# Mutating a minibinder against a DUF192 domain-containing protein

The target is a DUF192 domain-containing protein from the Cyanobacteriota/Melainabacteria group.

Target sequence: MSRNNKNATVRLFALVAIGMTALISQSGISGISDAGKVDAKMPMARVGKDNIVTLEVATTEAEIQRGLMQRTSLGKDAGMVFIFNPPRAVNFWMFNCLMPLDMLFIKNGKIVRIFEHVPPCKSPNPQDCPTYPSGPGVDVTHVIEVNAGYAKAHDLKVGDPVSFETP

Starting minibinder: QSPIGLGSITPDQAEEALAELREEAKDPAARAFVINVLQGVIARINVEGPDRERALRLRAEAQELIDELRALLQ

All structures here are predicted, and every verdict on binding is computed from their interfaces rather than measured.

## Contacts around target Glu61 and Trp93

Each mutant is built on and compared with the reference, the best design so far, which is initially the starting minibinder. The first carries Ala17→Met in binder helix 1, and predicted binding is greatly reduced. Ala17 rests its methyl group against target Glu61, whereas the methionine mutant cannot be placed reliably on the target. The helix probably lies too close here to admit a long side chain.

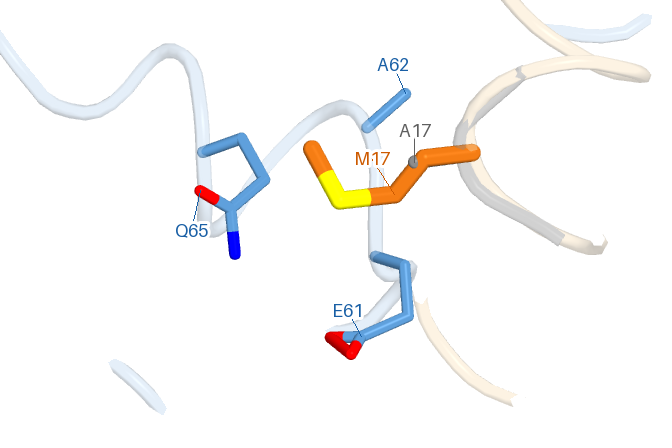
Ala17→Met, laid onto the reference pose near target Glu61, Ala62 and Gln65, with the old side chain gray, the new one orange and target residues blue. The close-ups each come from a single predicted structure, whose polar contacts are dashed; some don't hold up in repeat predictions, and the text doesn't count them.

Combining Glu16→Tyr in helix 1 with Arg44→Thr in helix 2 gives a poorer predicted binder. Tyr16 lies against target Glu61, as the glutamate does. Thr44 keeps the arginine's contact with target Trp93 and adds a hydrogen bond to target Gln65, while binder Gln13 gains one to target Arg88. The added bonds do not explain the loss, which cannot be assigned to either mutation alone.

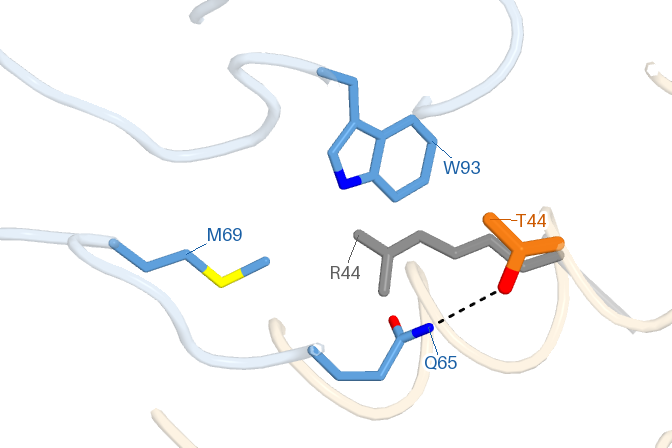
Arg44→Thr with target Gln65, Met69 and Trp93.

With Arg44→Leu alone, predicted binding is sharply reduced. The reference arginine lies against target Trp93, whose indole ring suits a long, flexible, cationic partner. Leucine might also seem suited to an aromatic surface, yet no dependable complex emerges. Hydrophobic character is apparently not enough, and side-chain shape may matter.

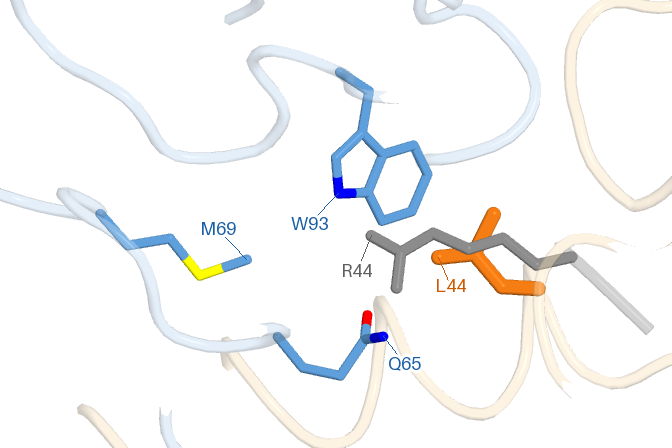
Arg44→Leu beside target Gln65, Met69 and Trp93.

The charge reversal Glu20→Lys in helix 1 makes a much poorer predicted binder. Glu20 touches target Thr60 and Ala62, hydrogen bonding to the threonine and to the alanine's backbone. A carboxylate is well suited to such a site at the start of a target helix, where backbone NH groups are often exposed. Lysine cannot accept hydrogen bonds, which may be why the mutant has no reliable binding position.

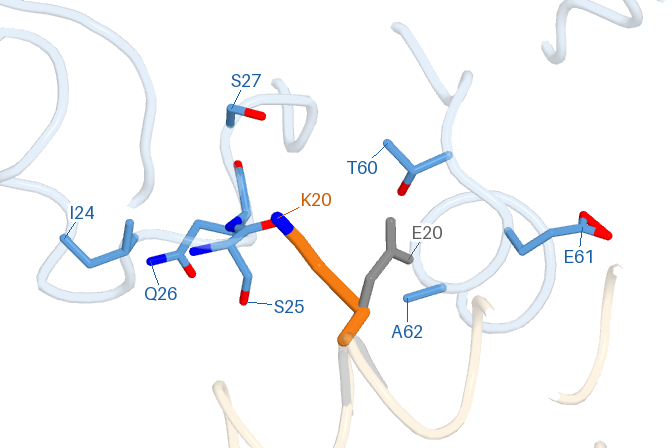
Glu20→Lys, laid onto the reference pose among target Ile24, Ser25, Gln26, Ser27, Thr60, Glu61 and Ala62.

## The edge near target Asn91 and Arg88

The next mutant pairs Leu6→Arg, in the binder's N-terminal loop, with Ile42→Lys in helix 2, and predicted binding is improved. Leu6 only grazes target Thr131, and Arg6 only grazes target Asn91. Position 42 makes no lasting contact in either form. The binder shifts, and its Glu16 gains a hydrogen bond to the backbone of target Glu61. The benefit may be indirect, and neither mutation can claim it alone. Both are carried into the new reference.

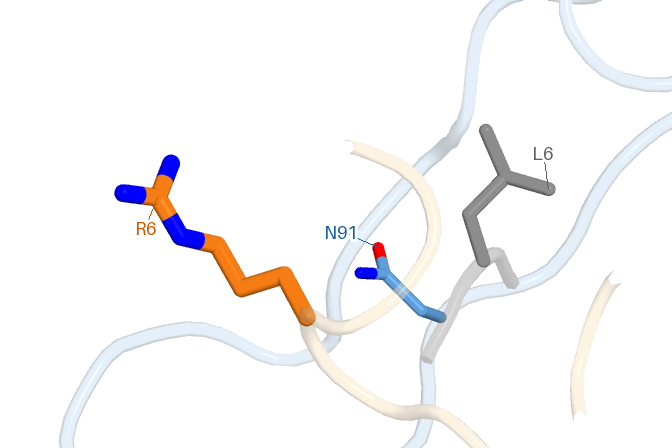
Leu6→Arg near target Asn91, with the old binder laid onto the new pose.

Arg44→Tyr leaves predicted binding greatly reduced. In this reference, Arg44 both lies against target Trp93 and hydrogen bonds to the backbone of target Asn91. Tyrosine could in principle stack with a tryptophan, but the mutant yields no trustworthy complex. Its rigid ring may not fit where a flexible arginine can.

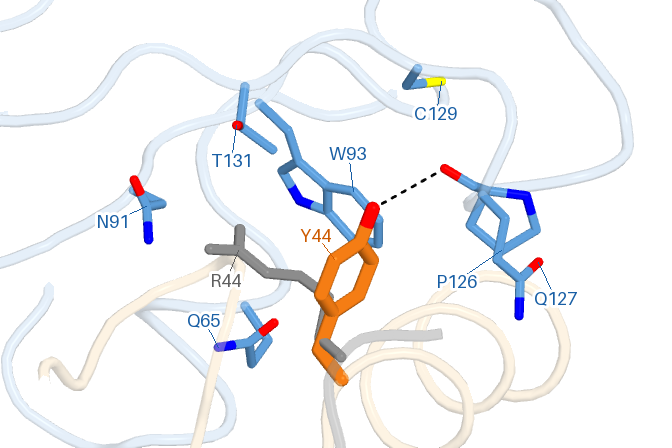
Arg44→Tyr with target Gln65, Asn91, Trp93, Pro126, Gln127, Cys129 and Thr131.

Predicted binding is essentially unchanged by Gln13→Arg in helix 1. The glutamine touches target Glu61, and the arginine adds a salt bridge to it but also presses against the like charge of target Arg88. Binder Glu16, meanwhile, loses its hydrogen bond to the Glu61 backbone and sits close to that residue's negative charge. Attraction and repulsion plausibly cancel, and the reference keeps Gln13.

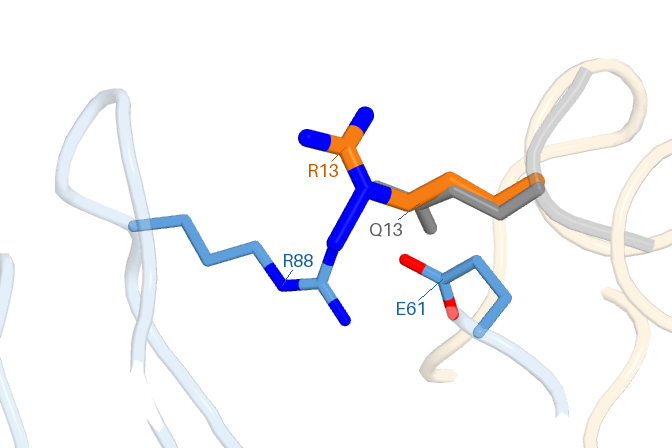
Gln13→Arg with target Glu61 and Arg88.

## The helices facing target Arg66, Asn96 and Trp93

Glu24→Leu, in helix 1, produces a poorer predicted binder. Glu24 forms a salt bridge with target Arg66. Leucine cannot, and instead settles against target Met20 as the binder moves. The new nonpolar contact seems an inadequate replacement for the charge pair.

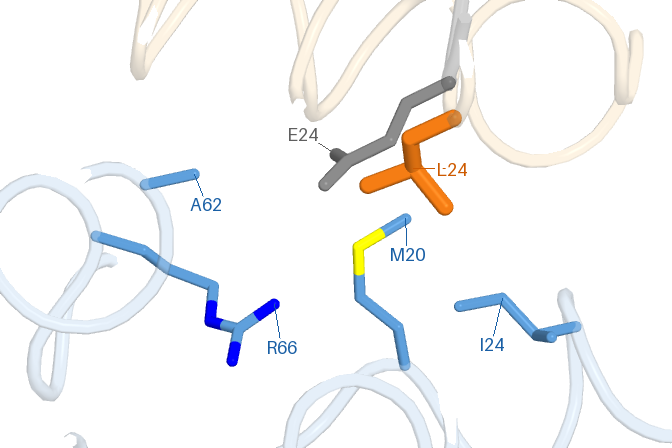
Glu24→Leu with target Met20, Ile24, Ala62 and Arg66.

When Glu16→Tyr is joined by Asn36→Ala in helix 2, predicted binding is about unchanged. Tyr16 stays against target Glu61 but lacks the glutamate's hydrogen bond to its backbone. Asn36 touches target Asn96 and bonds to it through the binder backbone, whereas Ala36, in a shifted pose, only brushes target Met69, Gln70, Phe95 and Asn96. Neither original side chain looks essential, although opposing effects could be hidden in the pair. Neither mutation is kept.

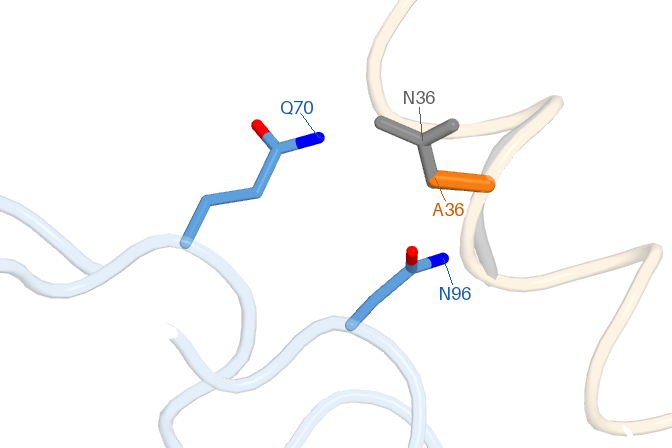
Asn36→Ala near target Gln70 and Asn96, with the old binder laid onto the new pose.

The Ala17→Val mutant is a far poorer predicted binder. Valine touches target Ala62 as well as Glu61, but the binder is displaced and its Glu16 loses the hydrogen bond to the Glu61 backbone. Binder Arg6 now meets target Gln127 and bonds to its backbone, without making up the loss. Even a modest enlargement at position 17 seems to disturb how helix 1 sits.

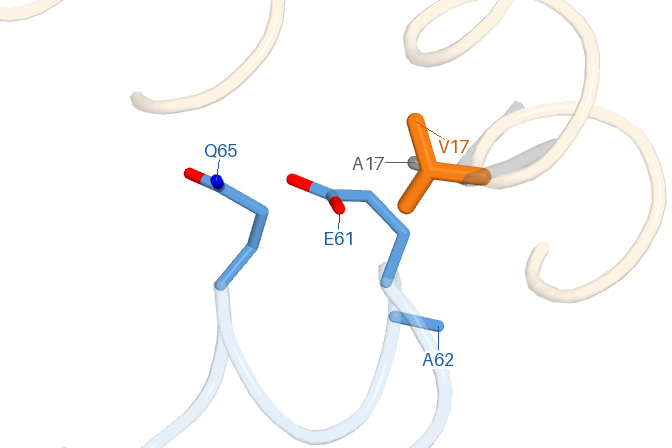
Ala17→Val beside target Glu61, Ala62 and Gln65.

Shortening the acid with Glu24→Asp reduces predicted binding. The charge is conserved, but the pose changes and Asp24 holds no steady contact, so the salt bridge to target Arg66 is gone. Taken with the leucine mutant, this suggests that position 24 needs both the charge and the reach of glutamate.

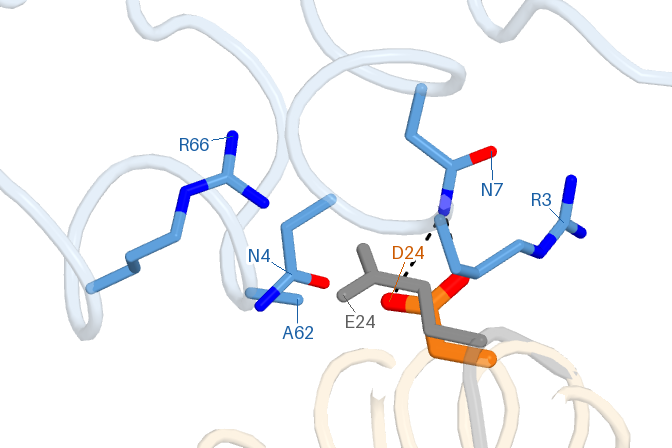
Glu24→Asp with target Arg3, Asn4, Asn7, Ala62 and Arg66.

With Arg44→Val, predicted binding remains more or less unchanged. Valine preserves the contact with target Trp93 but not the hydrogen bond to the Asn91 backbone. As the binder repositions, its Arg6 bonds to the backbones of target Gln127 and Cys129, and its Glu16 loses the bond to target Glu61. A positive charge at position 44 therefore appears dispensable in this setting. A compact side chain may fit where leucine and tyrosine do not, although the new loop bonds could also be compensating. Arg44 stays.

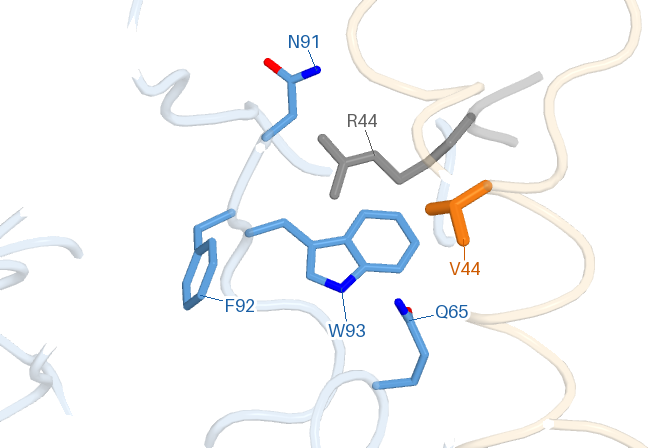
Arg44→Val with target Gln65, Asn91, Phe92 and Trp93.

## The binder loop and the target helix from Glu61 to Arg66

Ile4→Leu, in the N-terminal loop, gives a better predicted binder. Neither isomer is in steady contact with the target, so although the pose shifts, the contacts do not explain the gain. Leu4 joins Arg6 and Lys42 in the reference.

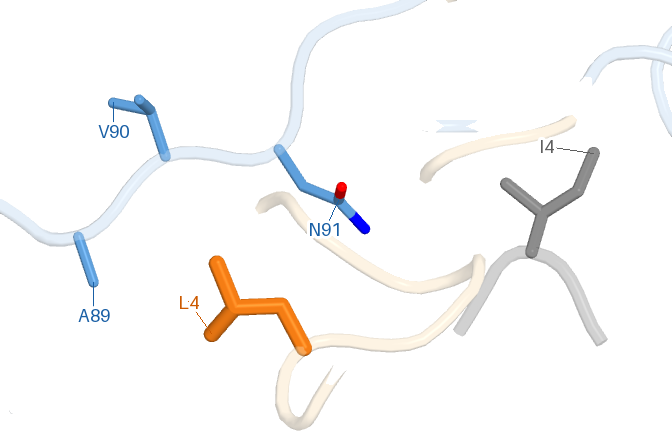
Ile4→Leu near target Ala89, Val90 and Asn91, with the old binder laid onto the new pose.

On this background, Ala17→Leu greatly reduces predicted binding. The alanine's close contact with target Glu61 gives way to a mutant with no reliable placement. This agrees with the methionine and valine mutants in pointing to very little room at this position.

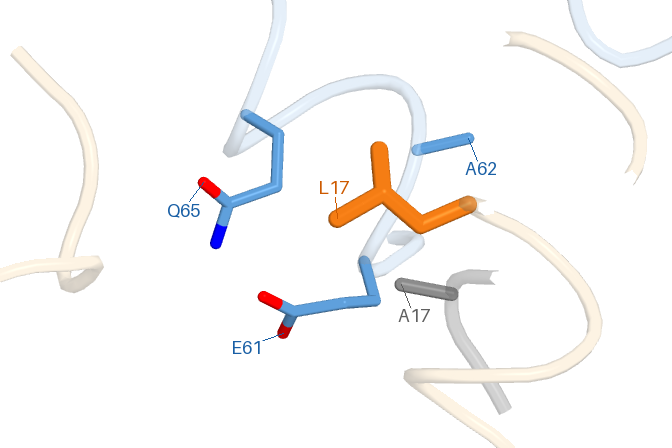
Ala17→Leu beside target Glu61, Ala62 and Gln65.

Val37→Glu, in helix 2, results in a much poorer predicted binder. Val37 nestles against target Gln65 and Arg66, and with glutamate there the complex cannot be modelled with confidence. An acid beside an arginine may look attractive, but this position probably covers the nonpolar stems of the two target side chains. A carboxylate would have to shed water to occupy it.

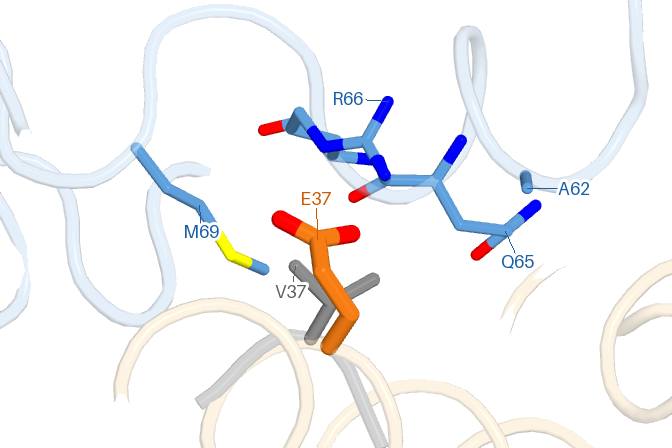
Val37→Glu, laid onto the reference pose near target Ala62, Gln65, Arg66 and Met69.

One turn earlier in helix 2, Phe33→Asp improves predicted binding. The phenyl ring lies across target Arg66, Met69 and Gln70. Aspartate gives up that packing and, with a shift of the binder, forms a salt bridge to Arg66, which binder Glu24 also engages. Position 33 is presumably better placed than position 37 to meet the arginine's charged tip. Asp33 is carried into the reference.

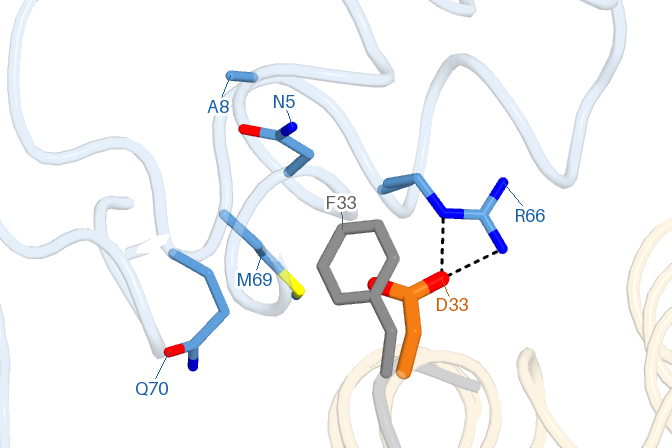
Phe33→Asp with target Asn5, Ala8, Arg66, Met69 and Gln70.

For Ala17→Ile together with Asn36→Ser, predicted binding is reduced. Like valine, Ile17 extends from target Glu61 to Ala62, and the binder moves. Ser36 retains the backbone hydrogen bond to target Asn96 and adds a bond to target Gln70, while binder Ile9 comes against target Gln65. Crowding at position 17 is a likely cause, but the two mutations are not separated. The loss is milder than with valine, so size alone does not set the penalty.

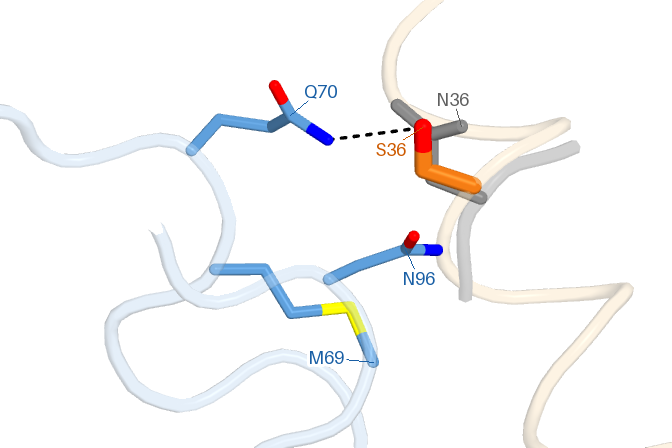
Asn36→Ser with target Met69, Gln70 and Asn96.

## The complete interface

The best design overall carries Ile4→Leu, Leu6→Arg, Phe33→Asp and Ile42→Lys. It is a far better predicted binder than the starting minibinder, and its interface is modelled with confidence.

Final sequence: QSPLGRGSITPDQAEEALAELREEAKDPAARADVINVLQGVKARINVEGPDRERALRLRAEAQELIDELRALLQ

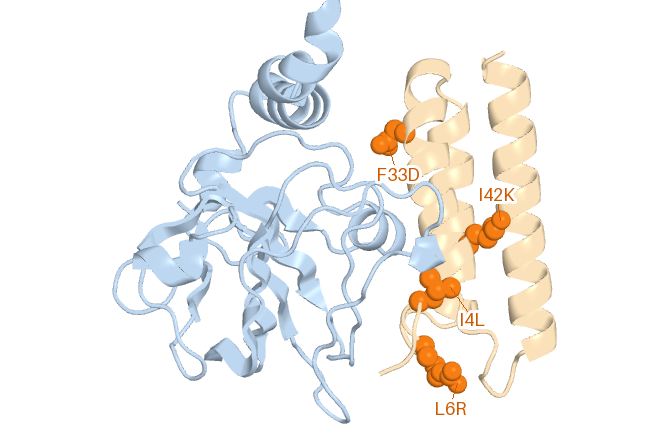
The whole final complex, with the target pale blue, the binder pale orange and the side chains that differ from the start as orange spheres.

The predictions favor a binder that fits closely around the target segment from Thr60 to Arg66. On binder helix 1, they favor a small alanine at position 17 against target Glu61, flanked by Gln13 and Glu16, and a hydrogen-bond-accepting glutamate at position 20 for target Thr60 and Ala62. Binder Leu21 also covers Ala62. Target Arg66 is best served by a full-length glutamate at binder position 24 and an aspartate at position 33, with a compact nonpolar valine at position 37. Binder Val41 adds packing against target Gln65.

Along helix 2, binder Asn36, Gln39 and Ala43 meet target Asn96, Phe95 and Pro126, respectively. Binder position 44 lies against target Trp93, where arginine also reaches the Asn91 backbone and valine is tolerated. The predictions further favor Leu4 and the pair Arg6 and Lys42 in the binder, though direct contacts do not account for their benefit.

The binder changes they disfavor are enlargement at position 17, a positive charge at 20, a shorter or nonpolar side chain at 24, an acid at 37, and leucine or tyrosine at 44. Extra hydrogen bonds and salt bridges do not by themselves improve predicted binding, and they appear most useful when they leave this close fit intact.